A nanobody against a probable TetR family transcriptional regulator

The surface the binder covers lies mainly near the N-terminal end of the target, a probable transcriptional regulator of the TetR family. It is built from helices and neighboring loops, and it mixes nonpolar side chains with charged ones. The binder is a nanobody (VHH) of 118 residues, with three variable loops called CDR1, CDR2 and CDR3.

Target sequence: MKSTASTSDKILDIAQSLIVAGGYNGFSYADIADAIGIRKASIHHHFPTKAELVSVLVDRYTKQAAAGLQSLREQAASPADQLQFYIDYWRSCIENAAQPFCVCAMLASEMQMLPDEVASRVRAHFRNLAAWLTSVLQAGVEQGLFRLDRPEDQAQMLMASVHGAMLSARALGEPGLFIAVVGPEVAKLRAVTP

Starting binder sequence: EVQLQASGGGLVQPGGSLRLSCAASGIILSEVPNSWYRQAPGKQREVVATILANGKAFYQDSVEGRFTISRDMAKNTVYLQMNSLKPEDTAVYFCNAIDFARGKERYWGQGTQVTVSS

Residues are numbered sequentially along each chain, not by an antibody numbering scheme. All structures here are computed, and every verdict on binding is a prediction from the modeled interface, not a measurement. Each trial mutates the parent, meaning the best design so far, and is compared with it.

Trial 1. Ile98 to Val, in the binder's CDR3, is likely a setback. Valine keeps the branched, nonpolar character of isoleucine but is one carbon shorter. Neither the starting design nor the mutant settles into a reliable position on the target, so we cannot point to a lost contact. Ile98 stays.

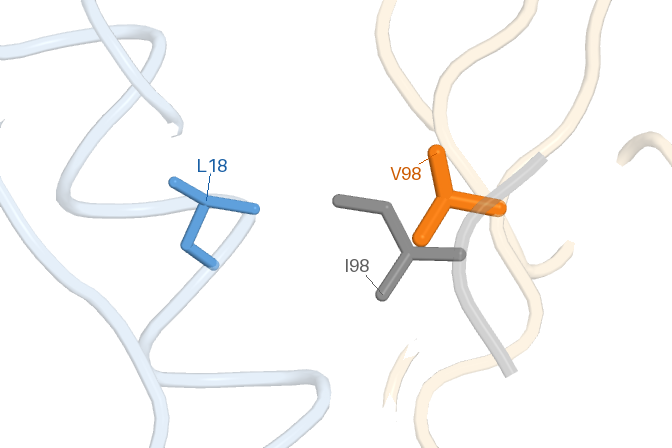
Ile98 to Val near target Leu18, with the old side chain in gray, the new one in orange and the target residue in blue. Only one of the repeated predictions is pictured each time, with dashes for its possible hydrogen bonds; the description keeps to bonds found in a majority of the models.

Trial 2. Versus the parent, Phe100 to Tyr in CDR3 is predicted to bind about equally well. The mutation keeps the aromatic ring and adds a hydroxyl that can form hydrogen bonds. The binder's placement is uncertain with either ring, so we cannot say whether that hydroxyl finds a partner. Phe100 is retained.

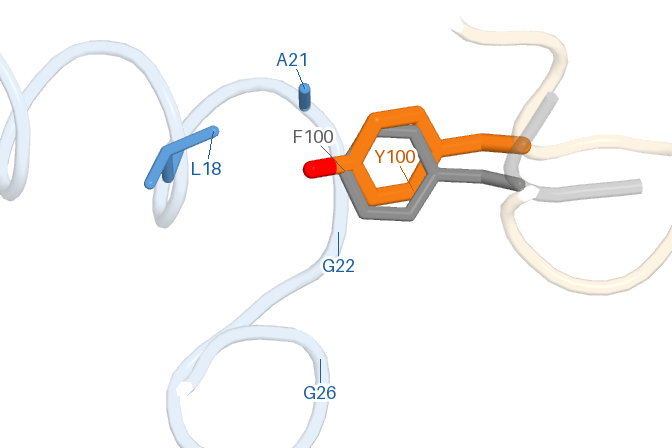
Phe100 to Tyr, with target Leu18, Ala21, Gly22 and Gly26.

Trial 3. Thr50 to Val, in CDR2, leaves the binder's predicted hold on the target looser. The two side chains have nearly the same shape, but valine has a methyl where threonine has a hydroxyl. This suggests that the polar group matters, although neither model is dependable enough to show how. The mutation is dropped.

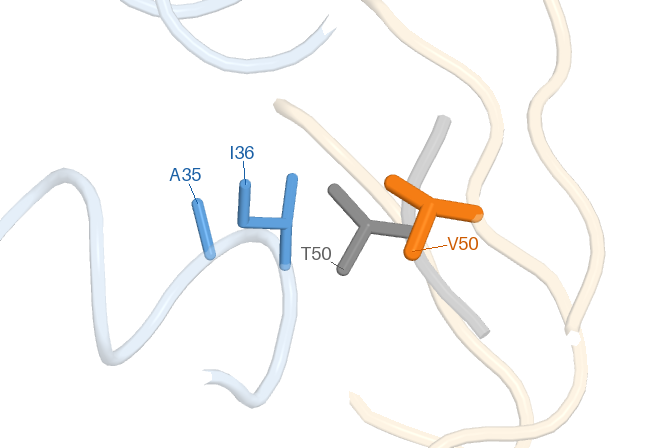
Thr50 to Val, with target Ala35 and Ile36.

Trial 4. With Glu31 to Lys in CDR1, computed affinity for the target worsens. A negative side chain becomes a longer, positive one, which changes how the loop responds to nearby charges. The docking is unresolved before and after, so no particular charge pair can be blamed. The parent keeps Glu31.

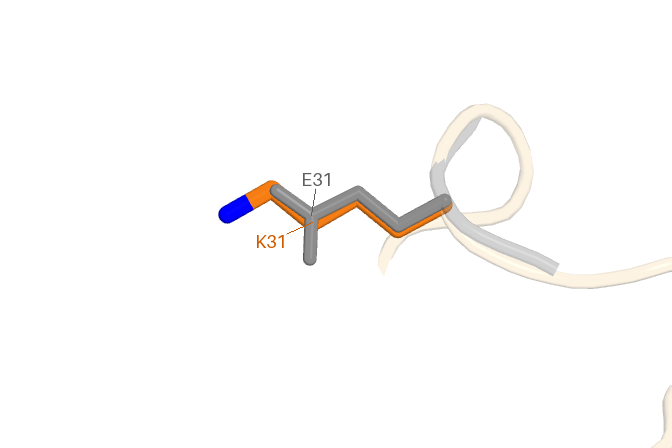
Glu31 to Lys, with the old binder laid onto the new pose and no target residue close enough to draw.

Trial 5. Here Lys56 to Tyr and Phe58 to Tyr, both in CDR2, together lower predicted binding. The first trades a flexible, positive side chain for a neutral ring, and the second adds a hydroxyl to an existing ring. There are no trustworthy contacts to compare, and a paired change does not reveal which member is responsible. Neither is kept.

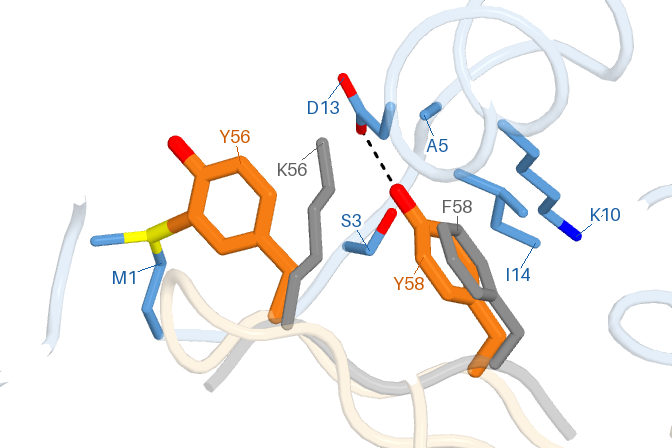
Lys56 to Tyr and Phe58 to Tyr, with target residues including Lys10, Asp13 and Ile14.

Trial 6. Once Pro33 to Trp in CDR1 and Lys104 to Thr in CDR3 are in the sequence, affinity is expected to be lower. A small, rigid residue gives way to the bulkiest side chain, while CDR3 loses a positive charge. Either could be costly, but the models offer no firm arrangement in which to judge them. Both are discarded.

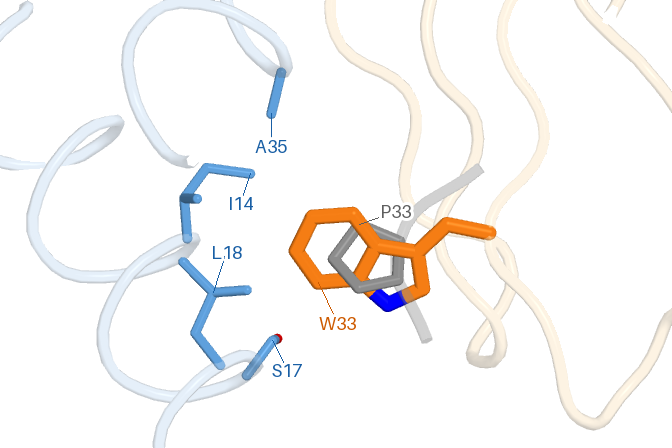
Pro33 to Trp, with target Ile14, Ser17, Leu18 and Ala35.

Trial 7. Phe100 to Gln, in CDR3, is likely a wash. Exchanging an aromatic ring for a polar amide is a substantial chemical change, yet it matters no more than tyrosine did. Since the binder has no well-defined seat on the target in either case, this is weak evidence of tolerance at an actual interface. The parent is unchanged.

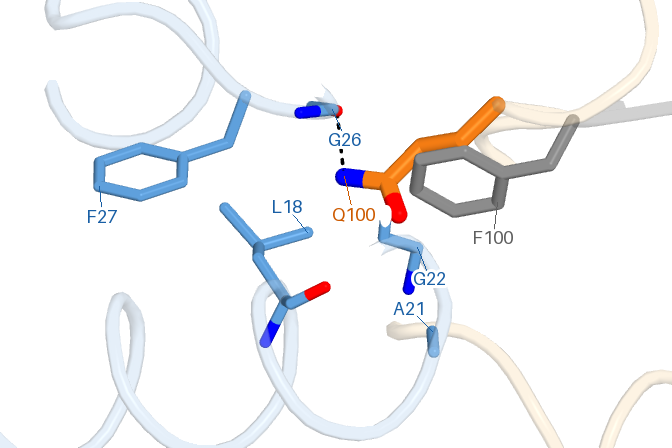
Phe100 to Gln, with target Leu18, Ala21, Gly22, Gly26 and Phe27.

Trial 8. Versus the parent, the CDR3 pair Lys104 to Tyr and Arg106 to Gly is predicted to bind worse. Two positive charges disappear, and glycine gives the backbone more freedom. Both trials that replace Lys104 fare worse, but each includes another mutation and neither yields a credible binding geometry, so the cause remains open. The pair is set aside.

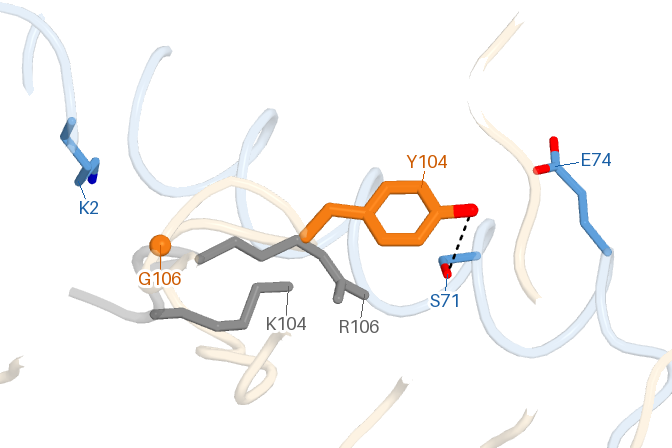
Lys104 to Tyr and Arg106 to Gly, with the old binder laid onto the new pose and target Lys2, Ser71 and Glu74 drawn.

Trial 9. Lys56 to Glu, in CDR2, loosens the binder's predicted hold. Together with trial 5, this charge reversal hints that position 56 prefers a positive side chain, as it would if it faced an acidic part of the target. The placement is too doubtful to confirm that reading. Lys56 remains.

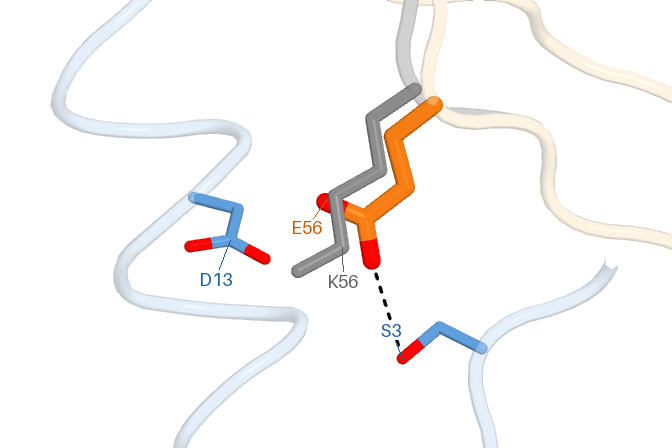
Lys56 to Glu, with target Ser3 and Asp13.

Trial 10. With Leu29 to Phe in CDR1, computed affinity improves. The parent has no dependable position on the target, whereas the mutant has an interface we can read, though Phe29 itself makes no consistent contact with the target. The benefit is therefore probably indirect: the larger ring may pack within the nanobody and steady the loop. This design becomes the parent.

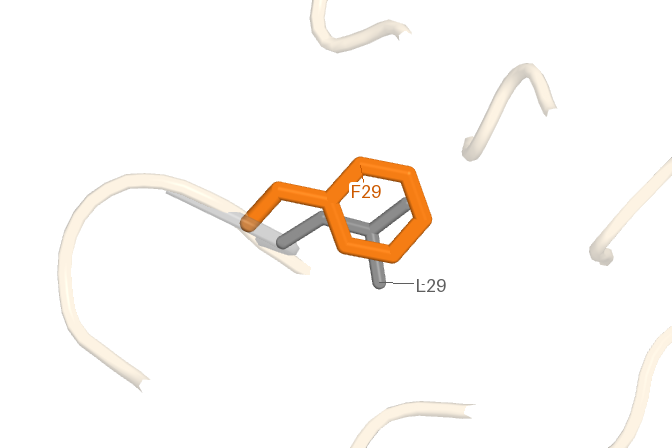
Leu29 to Phe, with no target residue close enough to draw.

Trial 11. Here Pro33 to Leu in CDR1 and Glu105 to Lys in CDR3 together raise predicted binding. Binder Pro33 rests against target Leu18, while its replacement reaches target Ala35 instead. A flexible, nonpolar leucine plausibly suits that small helical side chain. Position 105 has no lasting target contact with either charge, but lysine could still favor the approach to an acidic surface. We cannot divide the credit, and both mutations are carried forward.

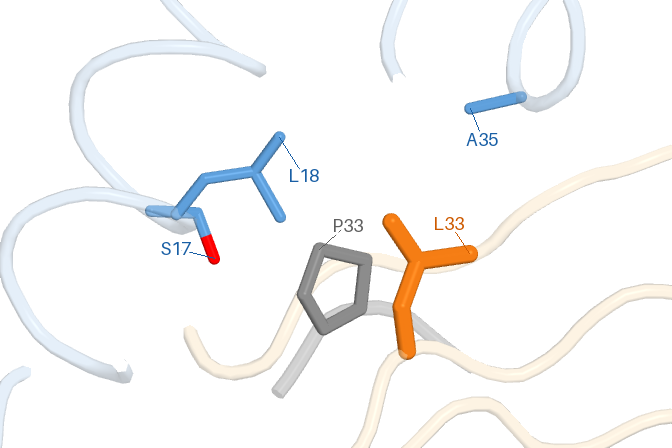
Pro33 to Leu, with target Ser17, Leu18 and Ala35.

Trial 12. Once Phe58 to Val in CDR2 and Phe100 to Tyr in CDR3 are introduced, affinity is expected to fall. Binder Phe58 lies against target Lys10, Asp13, Ile14 and Ile36, and the smaller valine keeps all but Asp13. Tyr100 meets target Leu18 and Asp31, just as Phe100 does. Elsewhere, binder Leu33 moves from target Ala35 to Leu18, and binder Thr50 also loses its packing on Ala35. Binder Ser30 gains contact with target Ala97, and binder Tyr59 gains a backbone hydrogen bond to target Lys10, but these evidently do not compensate. Tyr100 alone was neutral in trial 2, so suspicion falls on the lost ring at 58, though that earlier test used a different, poorly placed parent. Neither mutation is kept.

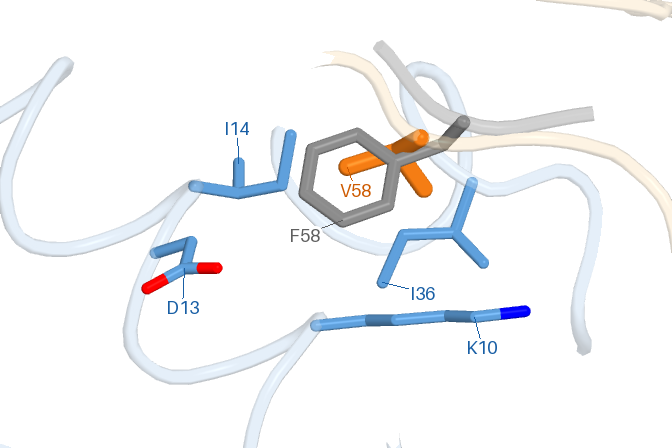
Phe58 to Val, with target Lys10, Asp13, Ile14 and Ile36.

Trial 13. Asn34 to Thr, at the end of CDR1, is likely an improvement. Neither residue stays in contact with the target. Indeed, binder Leu33 loses its packing on target Ala35, and binder Leu52 loses target Asp13, so the contacts do not explain the gain. Threonine favors extended backbone conformations and may better support the strand leaving the loop. The mutant becomes the parent.

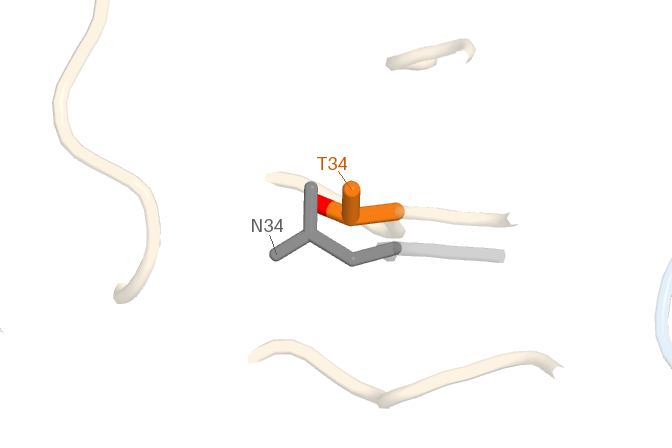
Asn34 to Thr, with no target residue near enough to be shown.

Trial 14. Versus the parent, Phe58 to Tyr in CDR2 with Phe100 to Leu in CDR3 is predicted to bind far worse. In this parent, Phe58 covers target Lys10, Ile14 and Ile36. Tyr58 keeps Lys10 and both packs against and hydrogen bonds to Asp13, but gives up the two isoleucines. Leu100 keeps target Leu18, loses Asp31 and picks up Ser17 and Ala21. The rest of the interface shifts too. Binder Thr50 loses its packing on target Ala35 while binder Leu33 regains that contact, binder Leu52 moves from target Ser17 to Asp13, and binder Lys104 gains a hydrogen bond to the backbone of target Gly26. A reasonable inference is that new hydrogen bonds do not repay the loss of nonpolar packing, although neither mutation can be blamed alone. Both are rejected.

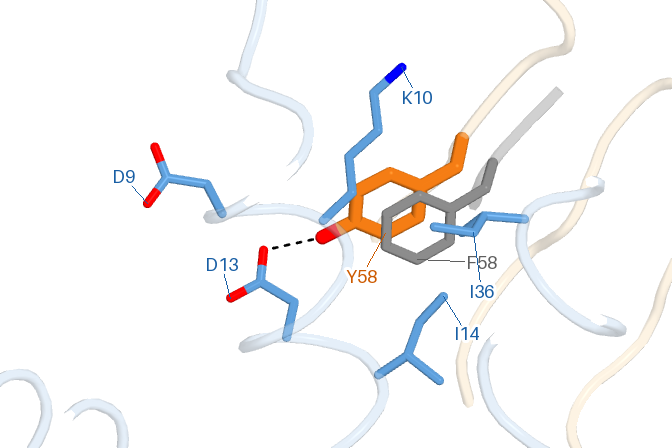
Phe58 to Tyr, with target Asp9, Lys10, Asp13, Ile14 and Ile36.

Trial 15. Ser30 to Trp, in CDR1, leaves the predicted hold looser. Binder Ser30 only grazes Ala97 in a target loop, whereas tryptophan packs against it. The added contact does not account for the decline. Perhaps one alanine shelters too little of so large a ring, or the bulk disturbs CDR1. Ser30 stays.

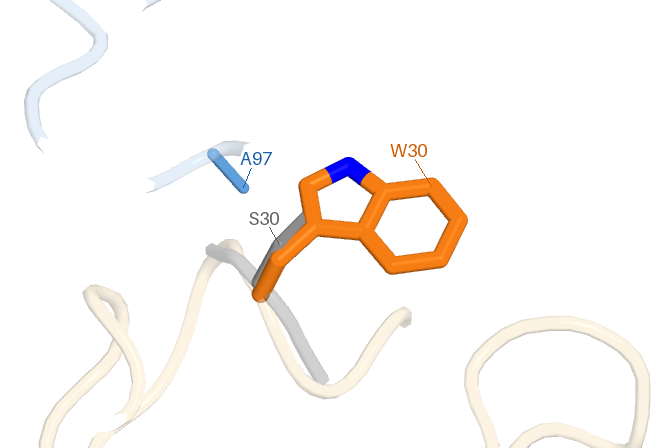
Ser30 to Trp, with target Ala97.

The best design overall is the one from trial 13, carrying Leu29 to Phe, Pro33 to Leu, Asn34 to Thr and Glu105 to Lys. It is predicted to bind far better than the start, and its interface is modeled with confidence.

Final binder sequence: EVQLQASGGGLVQPGGSLRLSCAASGIIFSEVLTSWYRQAPGKQREVVATILANGKAFYQDSVEGRFTISRDMAKNTVYLQMNSLKPEDTAVYFCNAIDFARGKKRYWGQGTQVTVSS

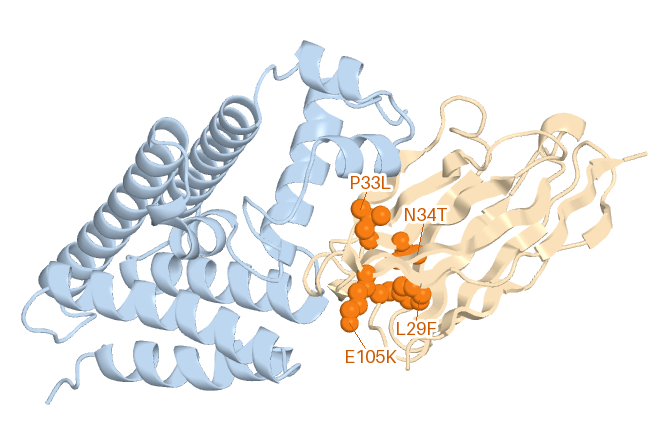
The whole final complex, with the target in pale blue, the binder in pale orange and the side chains that differ from the start as orange spheres.

What does this target want from a binder? The predictions favor nonpolar cover for its helices, supplied by CDR2 and CDR3. Binder Phe58 lies on target Lys10, Ile14 and Ile36, binder Leu52 on target Ile14 and Ser17, and binder Phe100 on target Leu18 and Asp31. Phenylalanine is the best-supported choice at 58, although its replacements were tried only in pairs. The need for it at 100 is less certain.

Around that packing, the predictions favor matched polar groups. Binder Lys56 forms a salt bridge with target Asp13, and binder Lys104 forms one with target Asp31, which may explain why designs lacking either lysine fare worse. Binder Thr50 packs on target Ala35 and hydrogen bonds to its backbone, consistent with a preference for a small, hydroxyl-bearing side chain over valine. Binder Asn54 adds contact with target Ala98.

None of the four retained mutations is among these main contacts, so Phe29, Thr34 and the Leu33 and Lys105 pair probably help by supporting or orienting the binding loops. The predictions argue against removing the lysines that face the aspartates, trading the packing at 58 for a hydrogen bond, and adding bulk at 30 merely to gain a contact.